Engineer: The target is an OmpA-like domain-containing protein from Epilithonimonas hispanica, and the binder is a nanobody of 113 residues.

Target: MEETTCGKPINLKNIHYDLDKYFIREDAKAELNKMVQFMKDNPNVKVELSSHTDSRASDDYNKILSQNRANAAVDYLVSKGIDKARLKPVGYGETQLLNKCSNDVNCNEQQHQINRRTEMKVICP

Starting design: QVQLVESGGGLVQPGRSLRLSCAASGYISSRDVMAWYRQAPGKQRELVASILNGYEAVYADSVKGRFTISRDNGKNTVYLQMNSLKPEDTAVYYCNVFLKDYWGQGTQVTVSS

Predicted starting complex, target first:
Amino acid sequence: MEETTCGKPINLKNIHYDLDKYFIREDAKAELNKMVQFMKDNPNVKVELSSHTDSRASDDYNKILSQNRANAAVDYLVSKGIDKARLKPVGYGETQLLNKCSNDVNCNEQQHQINRRTEMKVICP
Amino acid sequence: QVQLVESGGGLVQPGRSLRLSCAASGYISSRDVMAWYRQAPGKQRELVASILNGYEAVYADSVKGRFTISRDNGKNTVYLQMNSLKPEDTAVYYCNVFLKDYWGQGTQVTVSS
Repeated sequence: MEETTCGKPINLKNIHYDLDKYFIREDAKAELNKMVQFMKDNPNVKVELSSHTDSRASDDYNKILSQNRANAAVDYLVSKGIDKARLKPVGYGETQLLNKCSNDVNCNEQQHQINRRTEMKVICP
Repeated sequence: QVQLVESGGGLVQPGRSLRLSCAASGYISSRDVMAWYRQAPGKQRELVASILNGYEAVYADSVKGRFTISRDNGKNTVYLQMNSLKPEDTAVYYCNVFLKDYWGQGTQVTVSS
């Protein structure tokens, strides 16, 4: 469990997505509920939700998909009572891979799944 | 089943503007992502812009700053305002629900002097 720091991702548990999907999976809801509680316990915190894709499509497609992944995560948190003004959804496409699985590298599905994620980062004042 | 009808295309000179419309029939959730795509002759269809109600629109790099997607849920309609048009924007433009397969006939945009 990493400490929450200003400007750094909250890297306790990323939520993950199926290939070419942006809908919130059932297993991801449990983790998002923890974020709801964190933000209710810390009412002055604003959070960036940073969403990512694997490298297997065009940059423009991945930018749009990742933004919609972030938007869906924000939409879930808002449905649970978090003020939307405290949440910033940002799609990074394939620009921040966690491993070596760039466009020119053969990787298996488990390696690509690592990158299909949303992370949370406290926004610095 | 959803049907989508694109309109507003035409022949225009470089630097001019066009506004495309996409009328939907059938049910589209206010939480669905709507998108514009385009397909130039001999090329694959590419994603141009997307919009989710309540969030900032997202654009392909090639159109960012020139195109604006918007949505009118009351009229079940999506728009694409295209400014500063270039010959490279010449394509058939389609709207769709993002990641769905409700393709219509599209609307032709031709940018030529």

How does the nanobody sit?

Analyst: Every structure and effect here is computed, not measured. Numbering runs sequentially along each chain, without an antibody scheme. The binder lies along a helical stretch of the target, from D60 to D75. CDR2 covers much of it and reaches target K84 and P89. CDR1 meets target Y22, N68 and D75, while CDR3 sits by Y22, Y61, I64 and L65. Framework residues cover the D60 end.

Engineer: Binder L52, in CDR2, rests against target N71. Could L52->I cost the binder some of its predicted grip?

Analyst: Yes, the grip loosens sharply, and the complex has no reliable pose. Isoleucine is the same size as leucine but branches next to the backbone, which may not suit this spot.

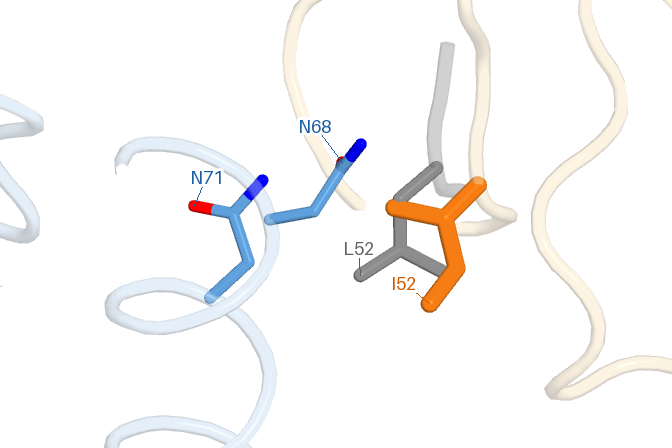
L52->I beside target N68 and N71, with the old side chain gray, the new one orange and target residues blue. In every panel, a dashed line is a polar contact in that particular model; some don't hold up in repeat predictions, and the text doesn't count them.

Engineer: Binder S50, also in CDR2, hydrogen-bonds to target N68. Does S50->R make a better binder in the prediction?

Analyst: No, a far worse one, with no dependable placement. Serine lies close against the helix, and there is probably no room for a long, charged arginine.

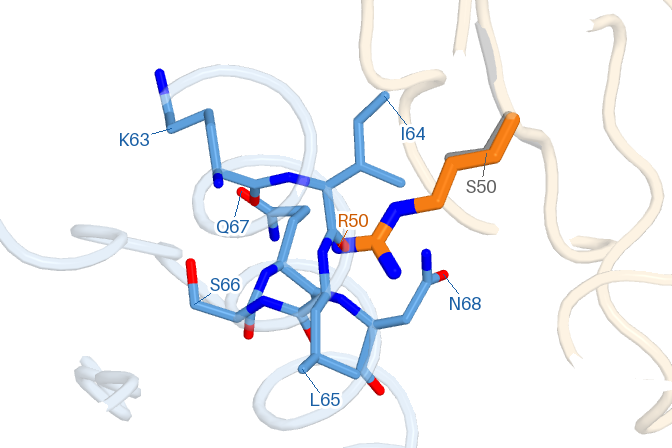
S50->R laid onto the parent's pose, with target K63 through N68.

Engineer: Y55 in the binder's CDR2 lies against target N71, V74, D75, K84 and P89, and hydrogen-bonds to both the side chain and backbone of D75. Is predicted binding lower or higher after Y55->R?

Analyst: Much lower, and the docking becomes uncertain. Arginine could in principle pair with D75, but it likely cannot replace a flat ring against V74 and P89.

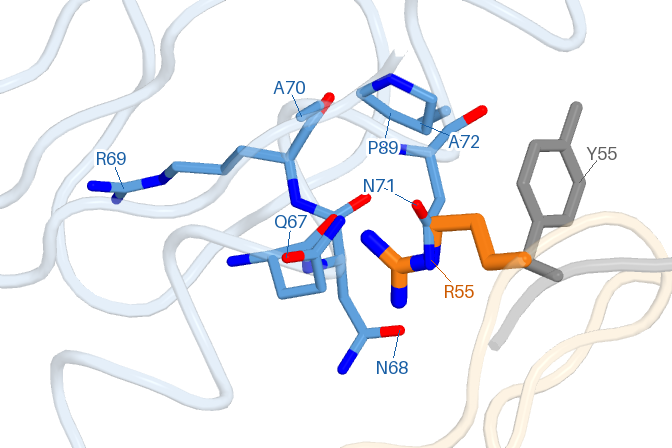
Y55->R overlaid on the parent's pose, near target Q67 through A72 and P89.

Engineer: Serine keeps a hydroxyl at that position. Is it true that Y55->S would leave modelled binding unaffected?

Analyst: No, binding would drop steeply, with no trustworthy pose. Serine presumably leaves the ring's space empty and holds its hydroxyl too far from target D75.

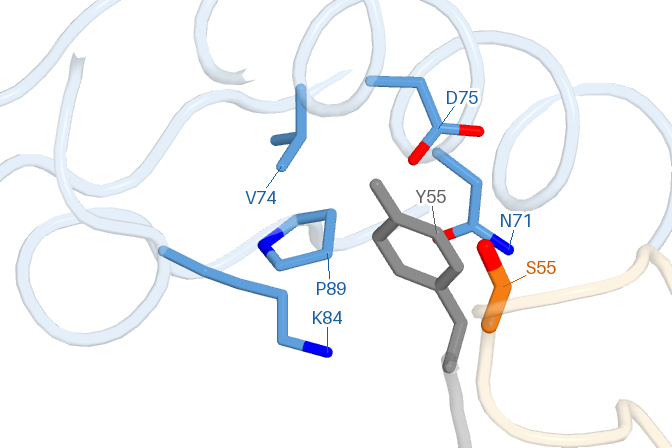
Y55->S with target N71, V74, D75, K84 and P89.

Engineer: Binder F98, in CDR3, nestles against target Y22, Y61, I64 and L65. Could F98->H weaken the predicted hold?

Analyst: Yes, greatly, and the binder finds no settled position. Those neighbors form a hydrophobic patch, which probably suits phenylalanine better than a smaller, polar ring.

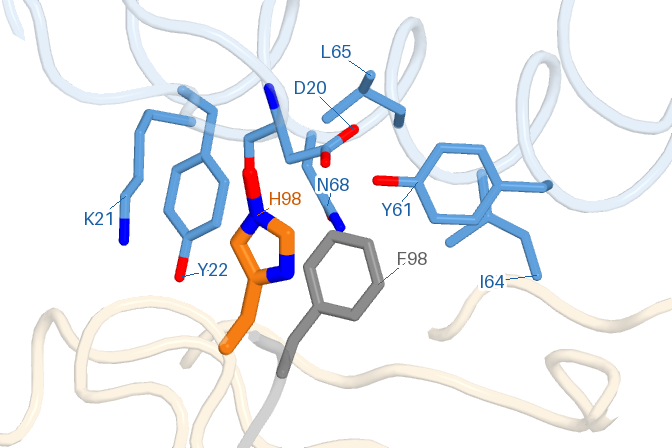
F98->H among target residues including Y22, Y61, I64 and L65.

Engineer: The backbone of binder G54, in CDR2, hydrogen-bonds to target K84. Is G54->W expected to improve the binder?

Analyst: No, it makes it worse, and the pose is doubtful. Glycine permits backbone angles that other residues resist, so a side chain may distort this turn or crowd the target.

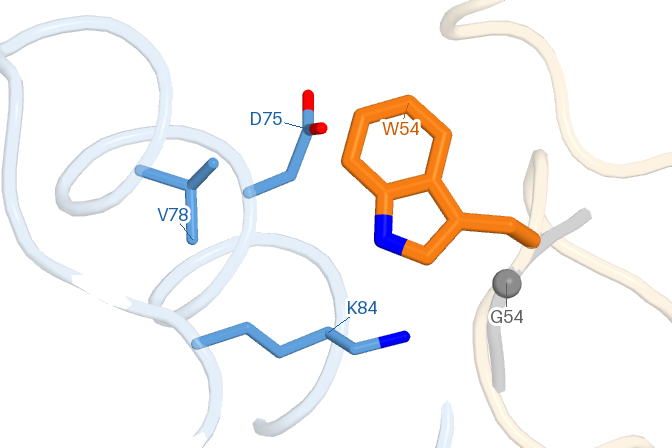
G54->W near target D75, V78 and K84.

Engineer: Binder V58, in CDR2, leans on target I64 and Q67. Is computed binding lower or higher after V58->Q?

Analyst: Lower, with no firm arrangement of the two chains. A longer, polar glutamine is plausibly a poorer partner for I64 than compact valine.

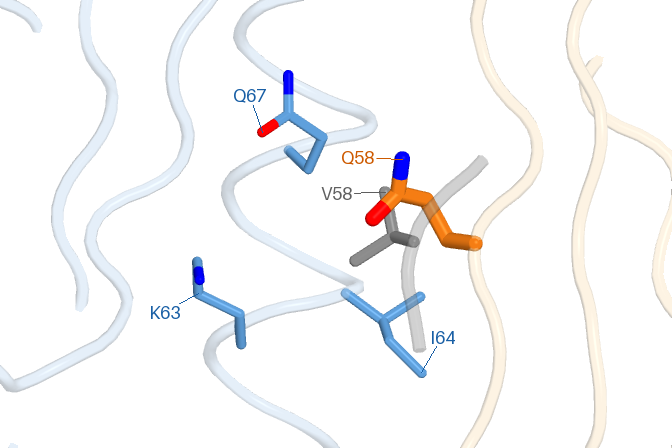
V58->Q with target K63, I64 and Q67.

Engineer: Back at the glycine that bonds to target K84, would G54->K leave predicted binding unaffected?

Analyst: No, binding would fall a long way, again without a credible pose. Both replacements suggest a need for glycine, and lysine may suffer further by bringing a positive charge near K84.

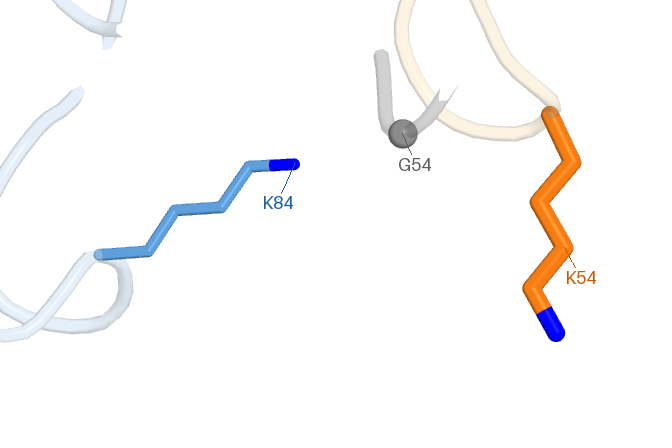
G54->K superposed on the parent's pose, beside target K84.

Engineer: Binder R31, in CDR1, forms a salt bridge with target D75. Could R31->D cost some of the modelled grip?

Analyst: Yes, a great deal, and the placement is unreliable. The mutation removes the salt bridge and would put two negative charges near each other, the likely cause.

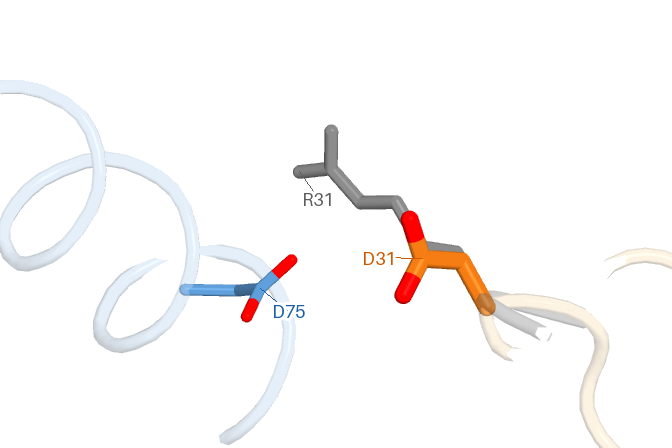
R31->D laid onto the parent's pose, with target D75.

Engineer: The parent is still the starting design, with S50 bonded to target N68. Does S50->T make a better predicted binder?

Analyst: Yes, it does. Threonine keeps the hydrogen bond and adds packing against target I64, probably through its extra methyl group. Some contacts recede: binder L47 with target Y61, L52 with N71, and F98 with I64. Even so, this variant becomes the parent.

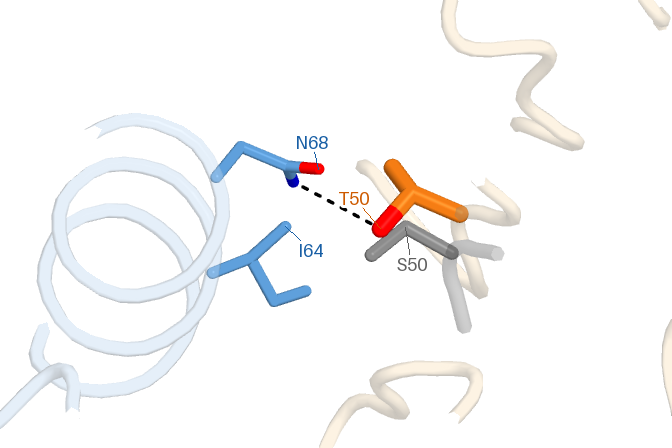
S50->T with target I64 and N68.

Engineer: In this parent, Y55 keeps its packing and both bonds to target D75. Is predicted binding lower or higher after Y55->N?

Analyst: Far lower, and no convincing pose emerges. Asparagine can form hydrogen bonds, but it seems too short to span the surface that tyrosine covers.

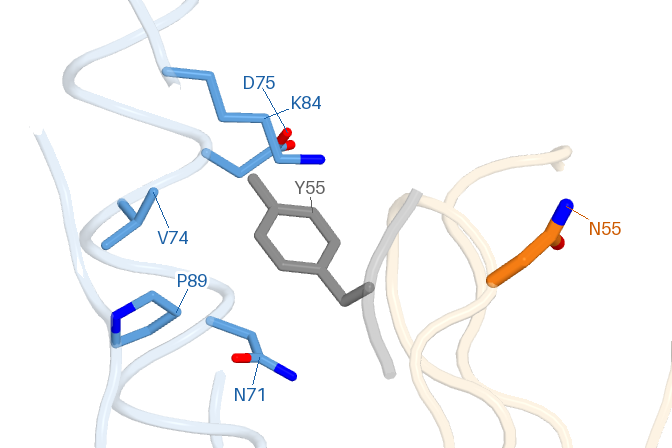
Y55->N overlaid on the parent's pose, with target N71, V74, D75, K84 and P89.

Engineer: Binder L52 now only grazes target N71. Is it true that L52->F would leave computed binding unchanged?

Analyst: No, binding would rise. Phenylalanine lies against target N71, A72 and D75. Its ring appears to cover helix surface that leucine misses, without isoleucine's branch beside the backbone. F52 joins T50 in the parent.

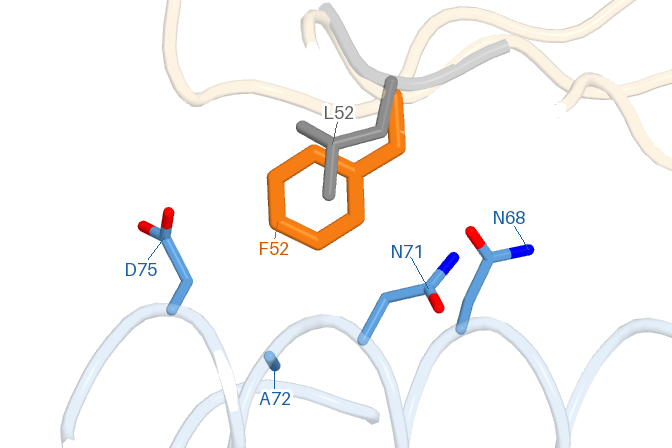
L52->F with target N68, N71, A72 and D75.

Engineer: Binder V58 still rests on target I64 and Q67. Could V58->Y loosen the predicted grip?

Analyst: Yes, it loosens. Tyrosine touches the same two residues, while binder A60 loses contact with target D60, and binder L99 with target Y61. The bulk may nudge the binder out of place. Together with glutamine, this suggests a preference for something compact, and V58 stays.

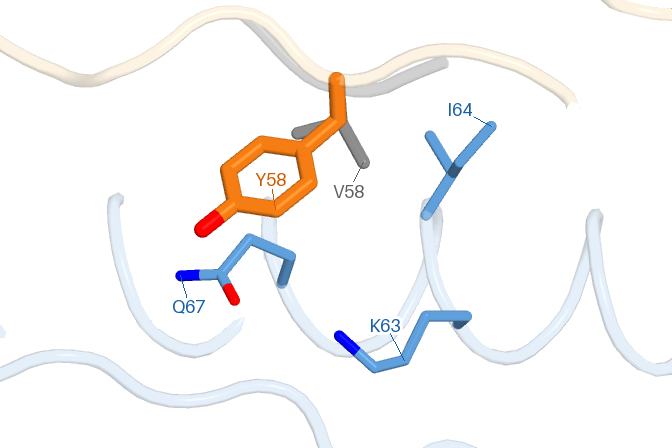
V58->Y with target K63, I64 and Q67.

Engineer: In the parent, L99 of CDR3 touches target D20, K21 and Y61. Does L99->S improve the binder, as modelled?

Analyst: Yes, it does. Serine hydrogen-bonds to the backbone of target D20, while its own backbone bonds to K21, which it also rests against. The Y61 contact goes, but this polar loop seems to reward hydrogen bonds more than hydrophobic bulk. S99 is carried forward with T50 and F52.

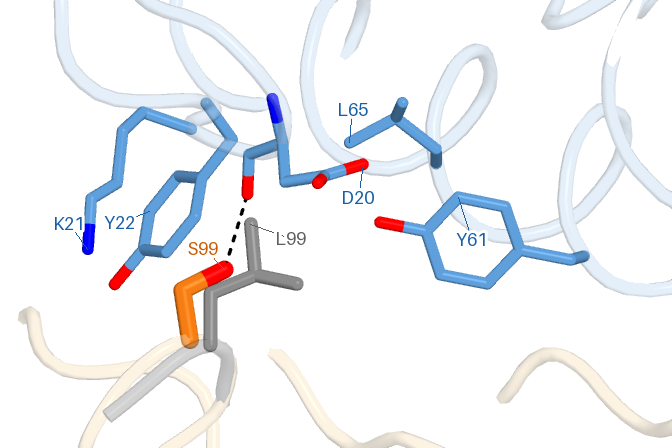
L99->S with target D20, K21, Y22, Y61 and L65.

Engineer: Binder F52 now reaches target Y22 as well as N71, A72 and D75. Is predicted binding lower or higher after the reversion F52->L?

Analyst: Lower. Leucine keeps only the N71 contact, which supports the idea that the ring's broader coverage is what helps. The parent keeps F52.

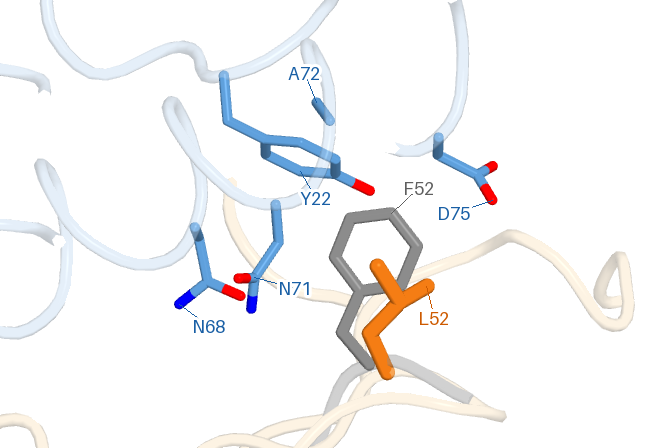
F52->L with target Y22, N68, N71, A72 and D75.

Engineer: Binder T50 touches target I64 and bonds to N68. Would T50->Y leave predicted binding as it is?

Analyst: No, binding would drop heavily, and the pose cannot be trusted. Like arginine, tyrosine is probably too large for a space that accepts serine and threonine.

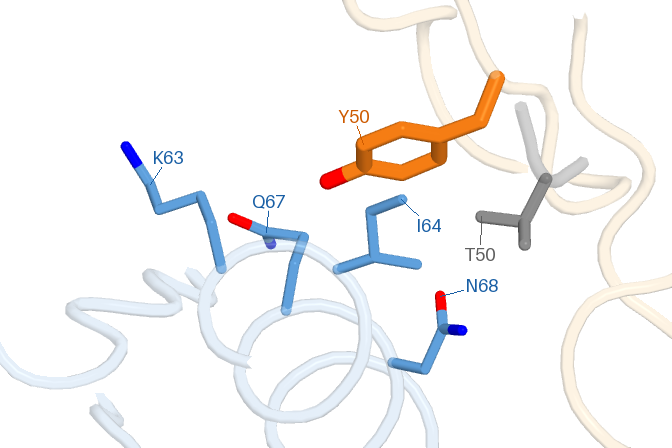
T50->Y with target K63, I64, Q67 and N68.

Engineer: Binder Y55 still sits between target D75 and K84. Could Y55->D cost some of the expected grip?

Analyst: Yes, much of it, leaving no well-defined complex. Aspartate might attract K84, but it would also face D75. All four replacements lack the aromatic ring, which is the simplest explanation for their shared outcome.

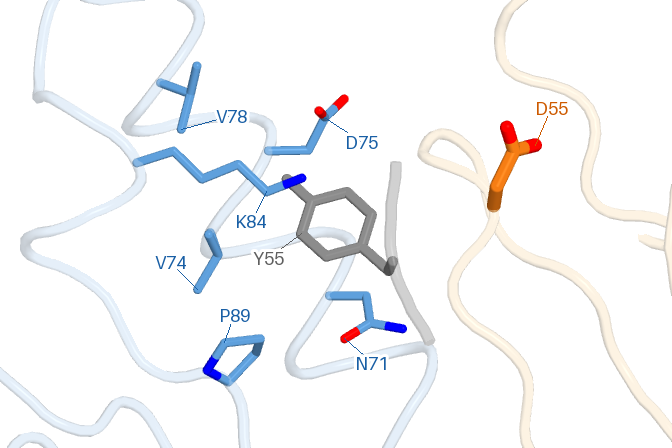
Y55->D superposed on the parent's pose, with target N71, V74, D75, V78, K84 and P89.

Engineer: Binder F98 now packs against target Y22 and L65. Does F98->Q make a better predicted binder?

Analyst: No, a much worse one, with its position unresolved. As with histidine, a polar side chain seems a poor match for this hydrophobic patch.

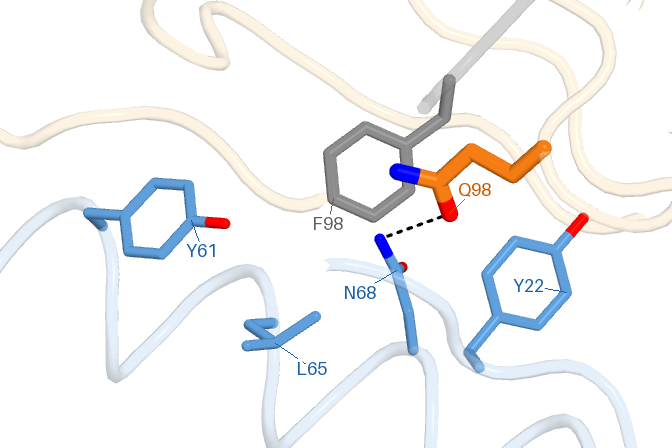
F98->Q with target Y22, Y61, L65 and N68.

Engineer: Which design comes out best overall?

Analyst: The one carrying S50->T/L52->F/L99->S. It is predicted to bind far better than the start, and its modelled interface is confident.

Final design: QVQLVESGGGLVQPGRSLRLSCAASGYISSRDVMAWYRQAPGKQRELVATIFNGYEAVYADSVKGRFTISRDNGKNTVYLQMNSLKPEDTAVYYCNVFSKDYWGQGTQVTVSS

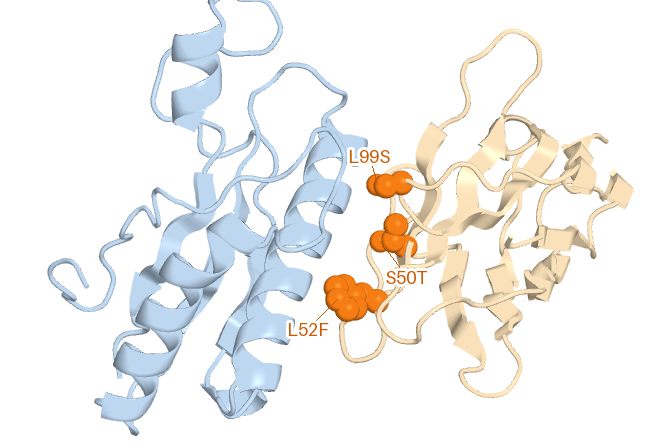
The whole final complex, with the target pale blue, the binder pale orange and side chains that differ from the start as orange spheres.

Engineer: So what does this target want from a binder?

Analyst: The predictions favor three aromatic side chains on the binder: Y55 across target N71, V74, D75, K84 and P89; F52 over Y22, N71, A72 and D75; and F98 against Y22 and L65. They also favor a positive R31 opposite target D75.

Elsewhere they favor small residues on the binder. T50 bonds to target N68 while touching I64, G54 offers its backbone to K84, V58 fits against I64 and Q67, and S99 bonds to the D20 and K21 loop.

They argue against bulk at binder positions 50, 54 and 58, isoleucine at 52, a negative charge at 31, and polar replacements for the rings of Y55 and F98.